# A nanobody substitution series against a bacterial glycosyltransferase

The target is a bacterial protein of glycosyltransferase family 2. The site spans a strand, the loop after it and two helices, mixing hydrophobic side chains with several arginines.

Target sequence: MIQLLTATGARPEAWALCERWMGRQTFAGPVRWIIVDDGAEPQPITFDREGWELVVIRPWPRWEPGQNTQARNLIAGLTAVTDADPLIVIEDDDWYAPDYLEWVADQFATHRAHMVGESFARYYHVGRAVGRQLDNRRHASLCSTATCGPGTAVFRRVVGRRKKFIDLELWRSFQGLRRLVRGARVCGIKGMPGRDGIGAGHSDSFHGRADPHGDLLREWVGGDAEAYQYGN

Starting nanobody: EVQLVESGGGLVQPGGSLTLSCAASGFTFSSSSMAWYRQAPGKKRELVAGIYSDGLIYYMDSVKGRFTISRDNAKNSVYLQMNSLRAEDTAVYYCATFMKINGIYEPVWGQGTLVTVSS

In silico complex, binder last:
């Protein structure tokens, strides 16, 4: 059993891609997907896959432009989480490689770890065709972070204390067994229609390597780059 | 039927203290997470503090160090101790939990209890 935690709302196009990336995951075990949807209108949740249980939570008040509701929404989702099973943060606007869930589950099954992450943080702004990779040394981005057992207990405490930099505080605070692996099975996607994501990469001031022909995006996400062409 | 009944509100001077109580029924209290929300005049209802079913506690920044949440599973009750009260703490306070309604978890509320902090 693995658990997914996704905060979403007010971005149905990003959500549709999130369902696509999850629907093709190679992990064959049972999945519980906890979805926290704070949009004024419900996201169009259509996902249906055998072995997957969806838990949809609609917190109050709904999100309004200018608000950062990330911590509040993670707190709400964590009420449905069991600490013993792996918990994987899934951001609704990001790209996920087909083997991501299987890889995370394997890390917990074959290594004594309570926190797992990948250290290459890739971001791509689809409106500006600009990409950027950060090679983190001591943490993973939240979208590339998974916990279990004591790691999830620390995650609950960190979310209760901080509105910003949850990933940095989480990786700093956990004193147990951590596994930070060089890799990037996740690409943070910026500039999609609808509600902006949380973090520096979502503004028009996002800077990085120019990608006028889409070669960088195709290198990072393969043929899935087609999903982000024109009108993203 | 789920029922949440808040009590303990009242008028208090700045710097004063109040204890709010919430009696819960109609669901398995010991396995549920509980929270306190508040709604000030002209404002939207906001999260204040919560306690997970395992006893782990969280607070919003505006009340950290001043408010203490606790639960008593034997009495199906949750409490909010409010110290060092300020005028901006004036609000109707609501006890809440998530309940499944038409396949979706939504917050359910009690009737609220009014806290007025006035000099």
């Amino acid at each position: 059993m693995i658990q997914l935690l996704t905060a979403t709302g007010a971005r149905p196009e990003a959500w549709a891609l999130c369902e696509r990336w999850m629907g093709r995951q190679t992990f064959a075990g049972p999945v519980r997907w906890i979805i926290v949807d704070d949009g004024a209108e419900p996201q169009p949740i259509t996902f249906d896959r055998e072995g997957w249980e969806l838990v949809v939570i609609r917190p109050w008040p709904r999100w309004e432009p200018g608000q950062n509701t990330q911590a509040r929404n993670l707190i709400a989702g964590l009420t449905a989480v069991t600490d013993a099973d792996p918990l994987i943060v899934i951001e609704d606007d990001d790209w996920y490689a087909p083997d991501y869930l299987e890889w995370v589950a394997d890390q917990f099954a074959t290594h004594r770890a309570h926190m797992v992450g990948e250290s290459f943080a890739r971001y791509y702004h689809v409106g500006r065709a600009v990409g950027r990779q950060l090679d983190n040394r001591r943490h993973a981005s939240l979208c590339s972070t998974a916990t279990c057992g004591p790691g999830t207990a620390v995650f609950r405490r960190v979310v209760g204390r901080r509105k910003k930099f949850i990933d940095l505080e989480l990786w700093r605070s956990f004193q147990g067994l951590r596994r930070l692996v060089r890799g990037a099975r996740v690409c943070g996607i910026k500039g999609m229609p609808g509600r902006d994501g949380i973090g520096a990469g979502h503004s028009d001031s996002f800077h990085g390597r120019a990608d006028p022909h889409g070669d960088l995006l195709r290198e990072w996400v393969g043929g899935d780059a087609e999903a982000y062409q024109y009108g993203n | 039927e789920v029922q949440l009944v808040e009590s303990g509100g009242g008028l208090v001077q700045p710097g004063g203290s109040l204890t709010l109580s919430c009696a819960a029924s109609g669901f398995t209290f010991s396995s549920s997470s509980m929270a306190w929300y508040r709604q000030a005049p002209g404002k939207k209802r906001e999260l204040v503090a919560g306690i997970y079913s395992d006893g782990l506690i969280y607070y919003m920044d505006s009340v950290k160090g001043r408010f203490t949440i606790s639960r008593d599973n034997a009495k199906n009750s949750v409490y909010l101790q409010m110290n060092s009260l300020r005028a901006e703490d004036t609000a109707v306070y609501y006890c809440a939990t998530f309940m499944k309604i038409n396949g979706i978890y939504e917050p359910v509320w009690g009737q609220g209890t009014l806290v007025t902090v006035s000099s």

All structures and binding effects here are computed, not measured. Numbering runs sequentially along each chain, with no antibody scheme. Substitutions are always in the binder, and each mutant is built from and compared with the running best, initially the starting nanobody.

## 1. S33P and F98D

S33 in CDR1 rests against target T79, and F98 in CDR3 contacts target I57 and A76. The double mutant ranks far lower, and its binding mode cannot be modelled reliably. A carboxylate facing a hydrophobic patch is a plausible cause, but proline could also distort CDR1.

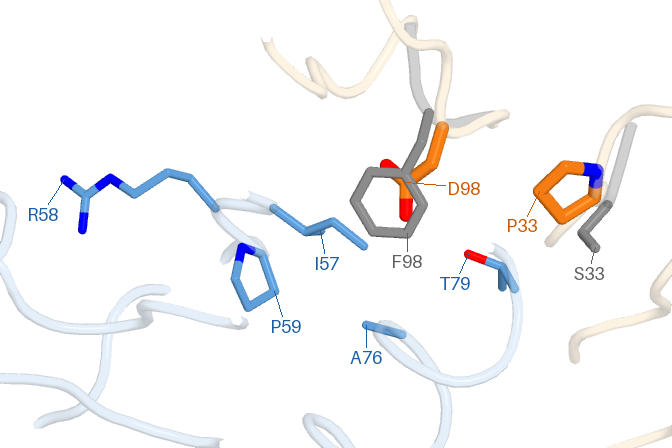
F98D and S33P laid onto the earlier pose near target I57, A76 and T79, with old side chains gray, new ones orange and target residues blue. Dashes in these pictures mark polar contacts in a single prediction; some don't hold up in repeat predictions, and the text doesn't count them.

## 2. S33V and F98D

Valine now replaces the serine beside target T79, while aspartate again replaces the ring against target I57 and A76. The calculation strongly disfavors the pair and yields no dependable complex. Suspicion falls on the shared F98D, although neither mutant isolates it.

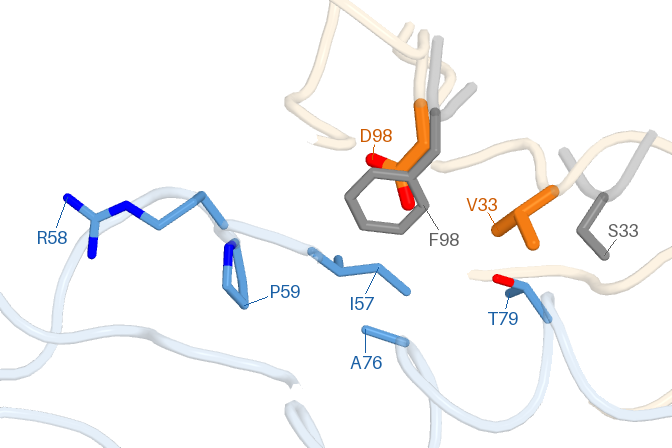
F98D and S33V with target I57, P59, A76 and T79.

## 3. L56I

L56 in CDR2 lies against target R156 and R157, on a helix. Its isomer isoleucine ranks far higher, and this mutant becomes the running best.

I56 keeps both contacts and adds target A153, while binder D54 gains a salt bridge to target R156. Branching closer to the backbone probably fits the surface formed by the alanine and the aliphatic stems of the arginines, and may help align the charge pair.

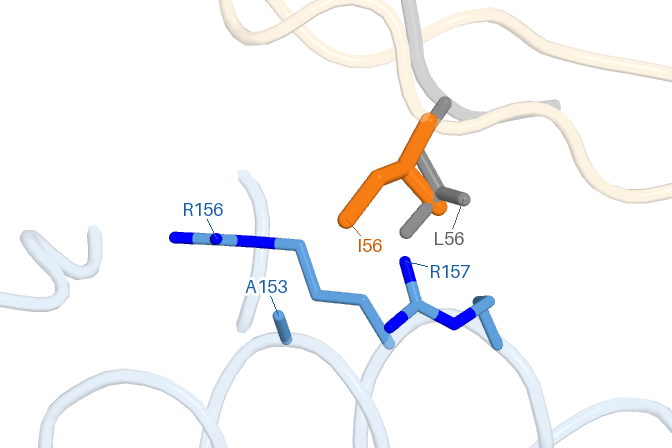
L56I beside target A153, R156 and R157.

## 4. Y58I and I104Y

Y58 in CDR2 contacts target I75, and I104 in CDR3 meets V56 and R58 on the target strand. Together the substitutions are predicted to be strongly deleterious.

Both positions keep their partners, with I58 adding target G160 and Y104 adding target P42. Binder Y52 also gains a hydrogen bond to the backbone of target I75. These added contacts do not explain the drop.

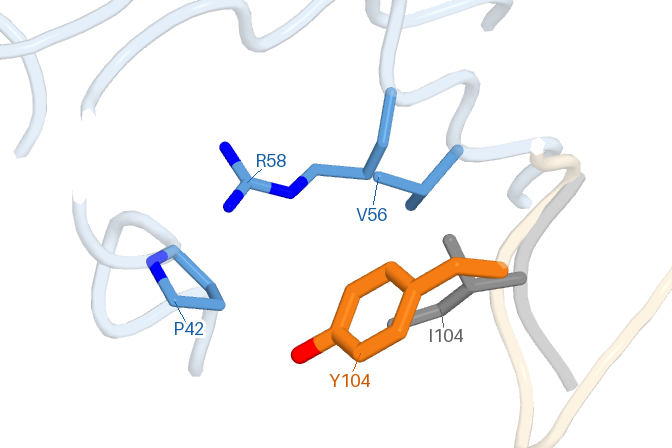
I104Y with target P42, V56 and R58.

## 5. S33T and Y52S

S33 touches target T79, and Y52 in CDR2 covers target L78, T79 and R156. This mutant ranks far below the running best and cannot be placed with confidence. Serine likely leaves the ring's space unfilled, though the extra methyl of threonine may contribute.

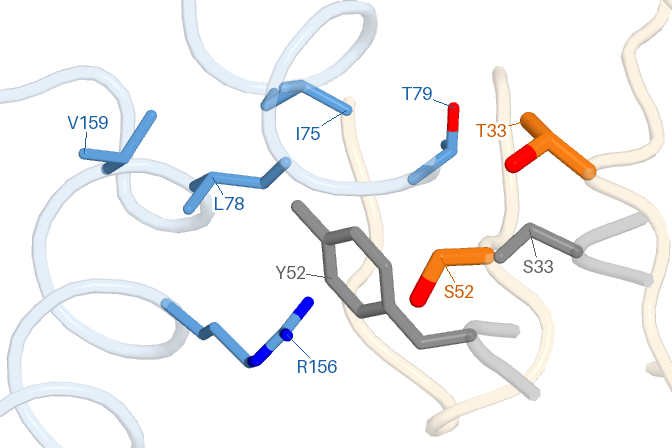
Y52S and S33T near target I75, L78, T79 and R156.

## 6. Y105H and E106Q

In CDR3, Y105 lies over target V55 and I57, and its backbone hydrogen-bonds to that of target V56 and R58. E106 contacts target R58 and forms a salt bridge with target R62. The pair is heavily disfavored by the calculation, leaving the binding mode uncertain. Glutamine removes a complementary charge and histidine offers less hydrophobic surface, so either could be responsible.

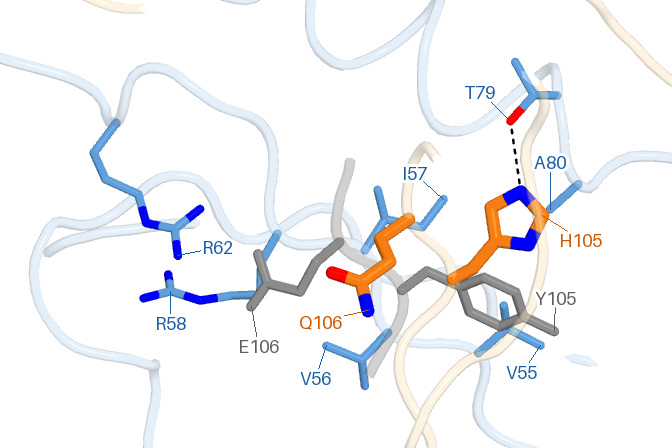
Y105H and E106Q with target V55 to R58 and R62.

## 7. F98D

In the running best, F98 contacts target I57, P59 and A76. Aspartate alone is predicted to be strongly deleterious, and no reliable complex emerges. This nonpolar patch presumably cannot compensate a carboxylate for losing its water. F98D could therefore account for mutants 1 and 2, leaving their S33 substitutions unjudged.

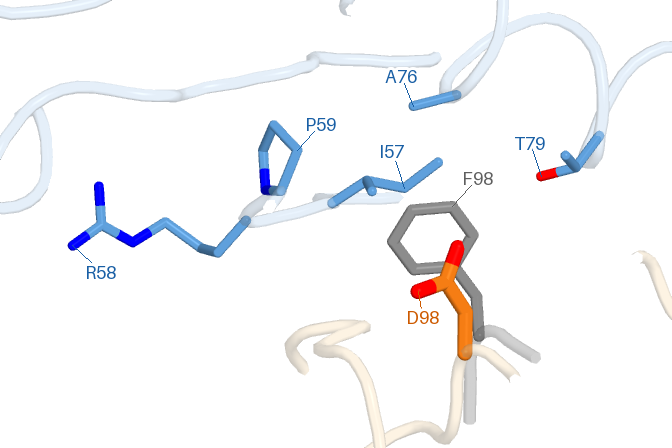
F98D among target I57, P59 and A76.

## 8. F98L and Y105R

Leucine replaces the ring facing target I57, P59 and A76, and arginine replaces the tyrosine over target V55 and I57. The combination is predicted to be neutral and is not carried forward.

L98 retains only target I57, and binder E106 loses its salt bridge. R105 keeps the strand contacts and backbone hydrogen bonds, despite approaching the like charge of target R32. Position 98 appears to need hydrophobicity more than aromaticity.

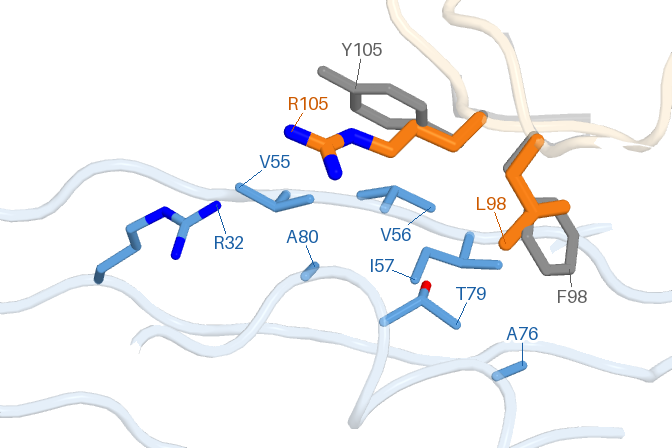
Y105R and F98L with target R32, V55, I57 and A76.

## 9. Y59W

Y59 in CDR2 only grazes target G160. With tryptophan the rank is about the same, so the running best stands.

W59 remains just as peripheral, which probably explains the indifference. Elsewhere, binder Y52 gains its hydrogen bond to the target I75 backbone, and binder K44 loses contact with target P61.

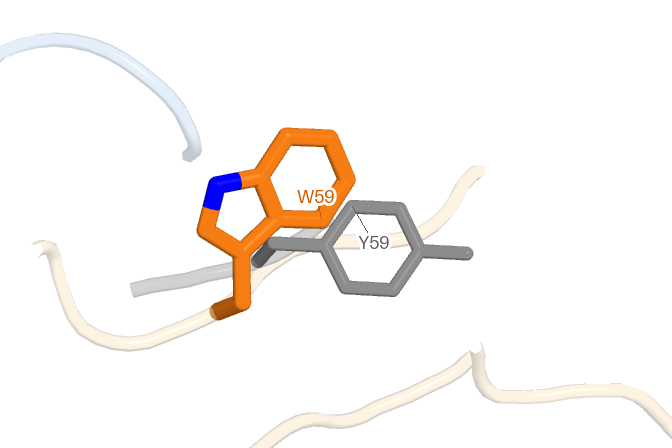
Y59W, with no target residue close enough to draw.

## 10. Y52I and I104Y

Y52 spans target L78, T79 and R156, while I104 sits against target V56 and R58. The mutant ranks far lower, with no trustworthy placement. Each position has already changed in another disfavored pair, so the cost may come from losing the ring at 52, adding one at 104, or both.

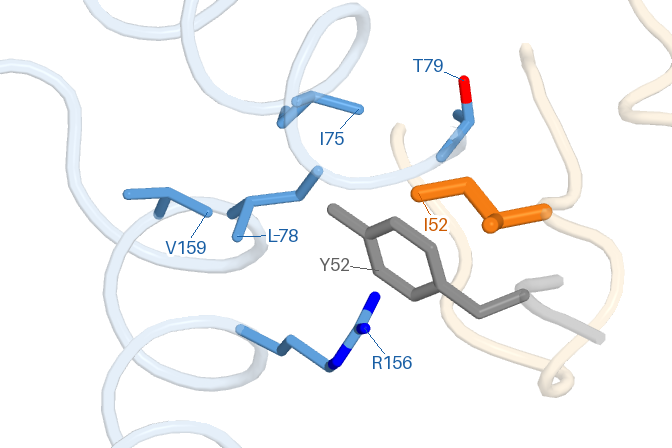
Y52I near target I75, L78, T79 and R156.

## 11. I104A and Y105L

Both side chains shrink along the target strand, where I104 meets target V56 and R58 and Y105 meets target V55 and I57. The calculation shows no clear preference, and the running best is kept.

The new side chains reach only target V56 and I57, respectively, but the backbone hydrogen bonds persist. Binder Y52 gains its bond to target I75, while binder K44 and F98 lose target P61 and P59, respectively. Backbone pairing may supply much of this segment's hold.

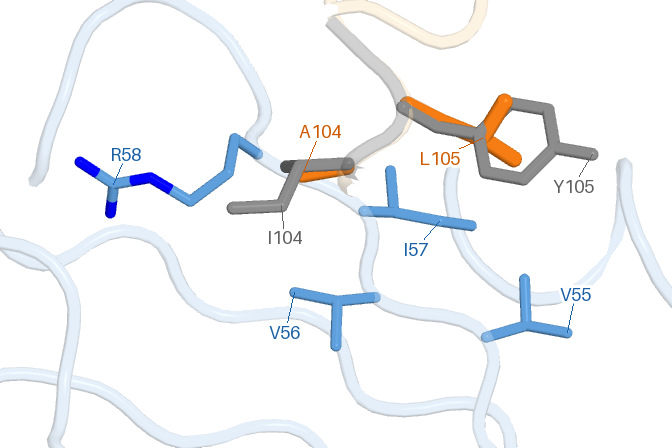
Y105L and I104A along target V55 to R58.

## 12. S33H and E106Q

S33 adjoins target T79, and E106 contacts target R58 while pairing with target R62. Changing both is predicted to be highly deleterious, and the complex is poorly defined. E106Q now appears in two disfavored pairs, suggesting that its charge helps, yet mutant 8 loses the salt bridge without a net penalty. Crowding by histidine is also possible.

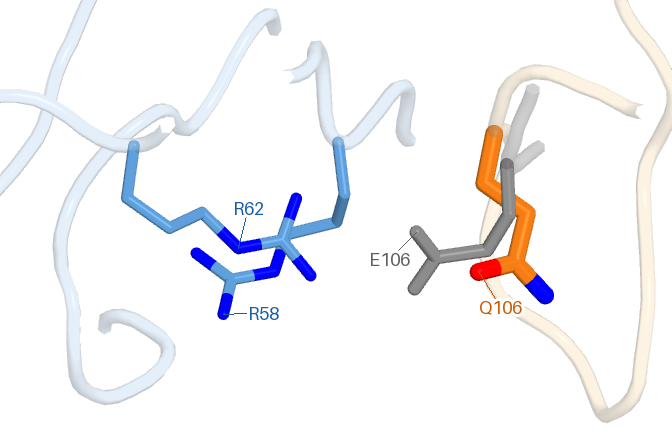
E106Q laid onto the earlier pose beside target R58 and R62.

## 13. I104L

I104 contacts target V56 and R58, and leucine merely moves its branch point outward. The mutant ranks far lower and has no reliable binding geometry. Since alanine is tolerated in mutant 11, simple loss of contact is an unlikely cause. Leucine's shape may fit poorly against the strand, but no contacts are available to confirm this.

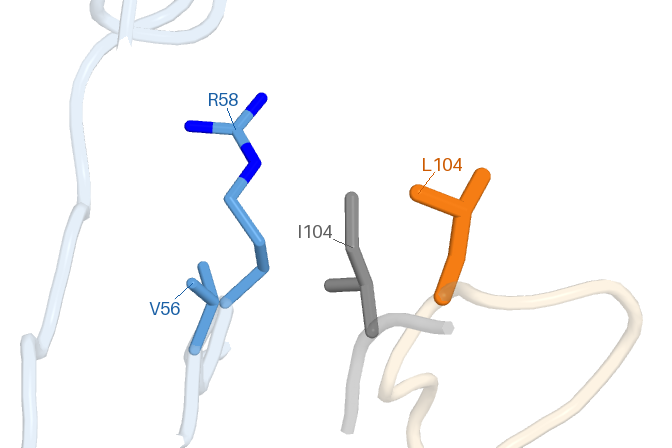
I104L laid onto the earlier pose beside target V56 and R58.

## 14. I56R and E106Y

Binder I56 sits against target A153, R156 and R157, and E106 engages target R58 and R62. The calculation strongly disfavors this mutant.

The nanobody adopts a different pose, with R56 forming a salt bridge to target E64 and Y106 touching target R162. Adding a positive charge and removing a negative one, both beside target arginines, probably undermines the original arrangement.

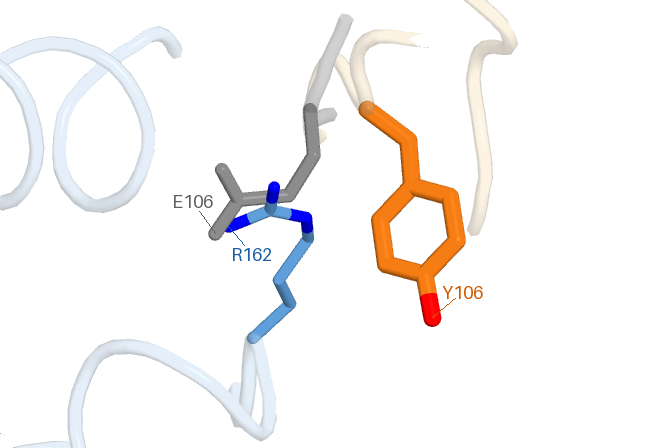
E106Y near target R162, with the old binder laid onto the new pose.

## 15. I57T and M99Q

Neither binder I57 in CDR2 nor M99 in CDR3 touches the target consistently. The mutant ranks higher and becomes the running best, adding both substitutions to L56I.

The new residues also lack persistent contacts. Binder Y52 gains its bond to target I75 and binder K44 loses target P61, but neutral mutant 9 does the same, so contacts do not explain the gain. More polar side chains may suit solvent exposure or the loop conformations.

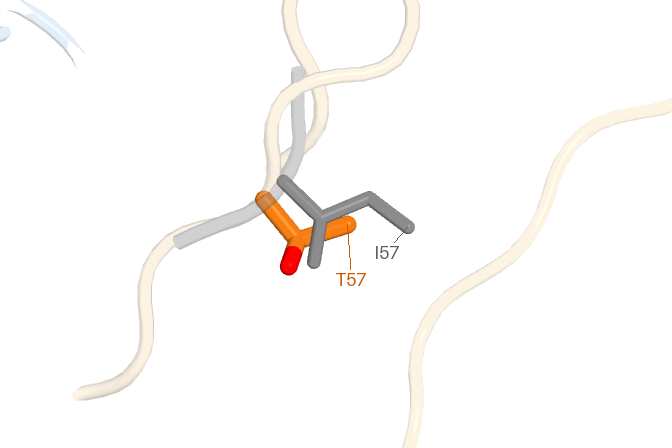
I57T, with no target residue near enough to show.

## 16. Y52F and Y59Q

Y52 now hydrogen-bonds to the target I75 backbone and contacts target L78, T79 and R156, while Y59 has no lasting partner. The pair is predicted to be beneficial, and both substitutions join the running best.

F52 gives up the hydrogen bond but lies against target I75 as well as its previous neighbors. Q59 just brushes target G160. The ring seems to matter more than the hydroxyl, although the gain cannot be assigned to either substitution alone.

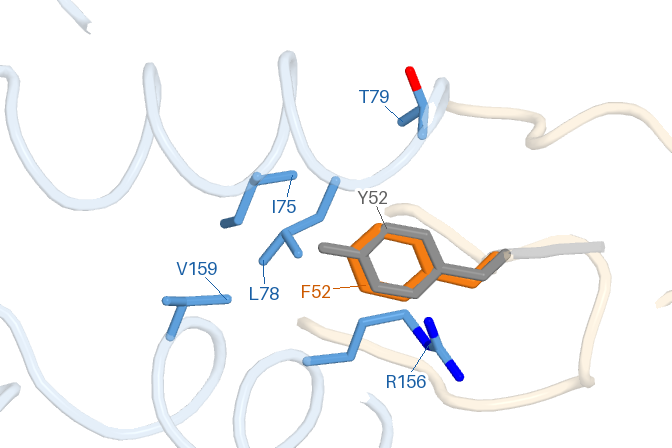
Y52F with target I75, L78, T79 and R156.

## 17. Y105L and P107W

Y105 covers target V55, V56 and I57, while P107 in CDR3 lightly touches target R58 and W60. This mutant ranks lower and is set aside.

L105 keeps the backbone hydrogen bonds but loses its packing against target V56, and W107 only skims target P59 and W60. Binder Y37 gains contact with target W60 and a hydrogen bond to its backbone, while binder F98 loses target P59. Because Y105L is tolerated in mutant 11, losing proline's rigidity is a plausible cause, though the backgrounds differ.

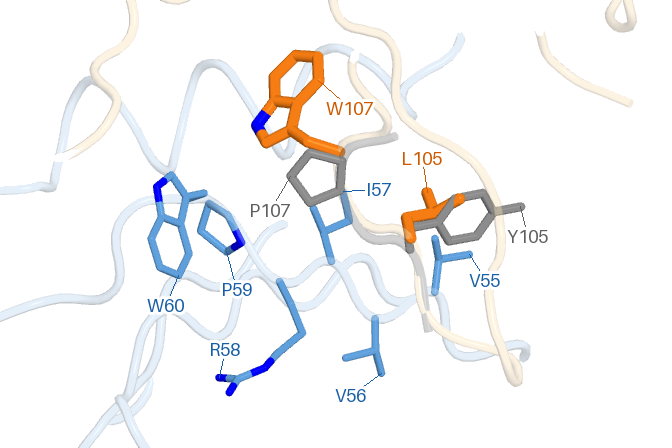
Y105L and P107W along target V55 to W60.

## The overall best design

Mutant 16 is the overall best, carrying Y52F, L56I, I57T, Y59Q and M99Q. It ranks far higher than the start, and its interface is predicted with confidence.

Final sequence: EVQLVESGGGLVQPGGSLTLSCAASGFTFSSSSMAWYRQAPGKKRELVAGIFSDGITYQMDSVKGRFTISRDNAKNSVYLQMNSLRAEDTAVYYCATFQKINGIYEPVWGQGTLVTVSS

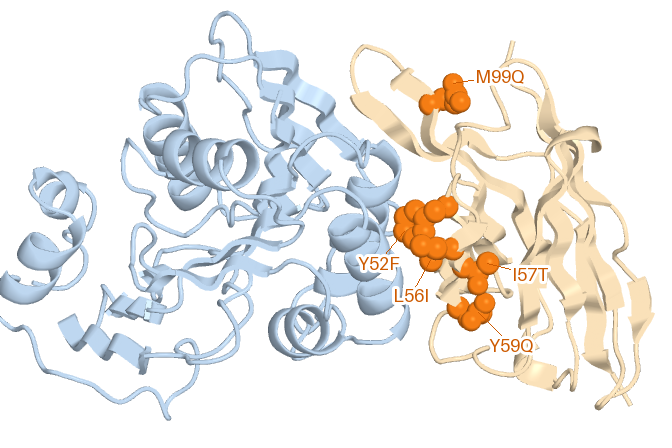
The whole final complex, with the target pale blue, the binder pale orange and side chains that differ from the start as orange spheres.

## What the predictions favor

Against the target helices, the predictions favor a closely fitting CDR2: an aromatic ring at binder position 52 over target I75, L78, T79 and R156, and isoleucine at 56 against target A153, R156 and R157. That isoleucine is the only improvement isolated by a single substitution. Binder S33 and Y58 also meet the helical face, but their individual importance is unresolved.

Along the target strand, they favor backbone pairing through binder position 105, where several side chains preserve it, and a hydrophobic residue at 98 facing target I57. Position 104 suits isoleucine and accepts alanine alongside Y105L. Around these contacts, binder D54, E106, K44 and D61 form modelled salt bridges with target R156, R62, E64 and K163, respectively.

The clearest choices to avoid are aspartate at 98 and leucine at 104. On evidence from paired substitutions only, the predictions also caution against losing the ring at 52, placing arginine at 56 or tyrosine at 104, and removing the negative charge at 106.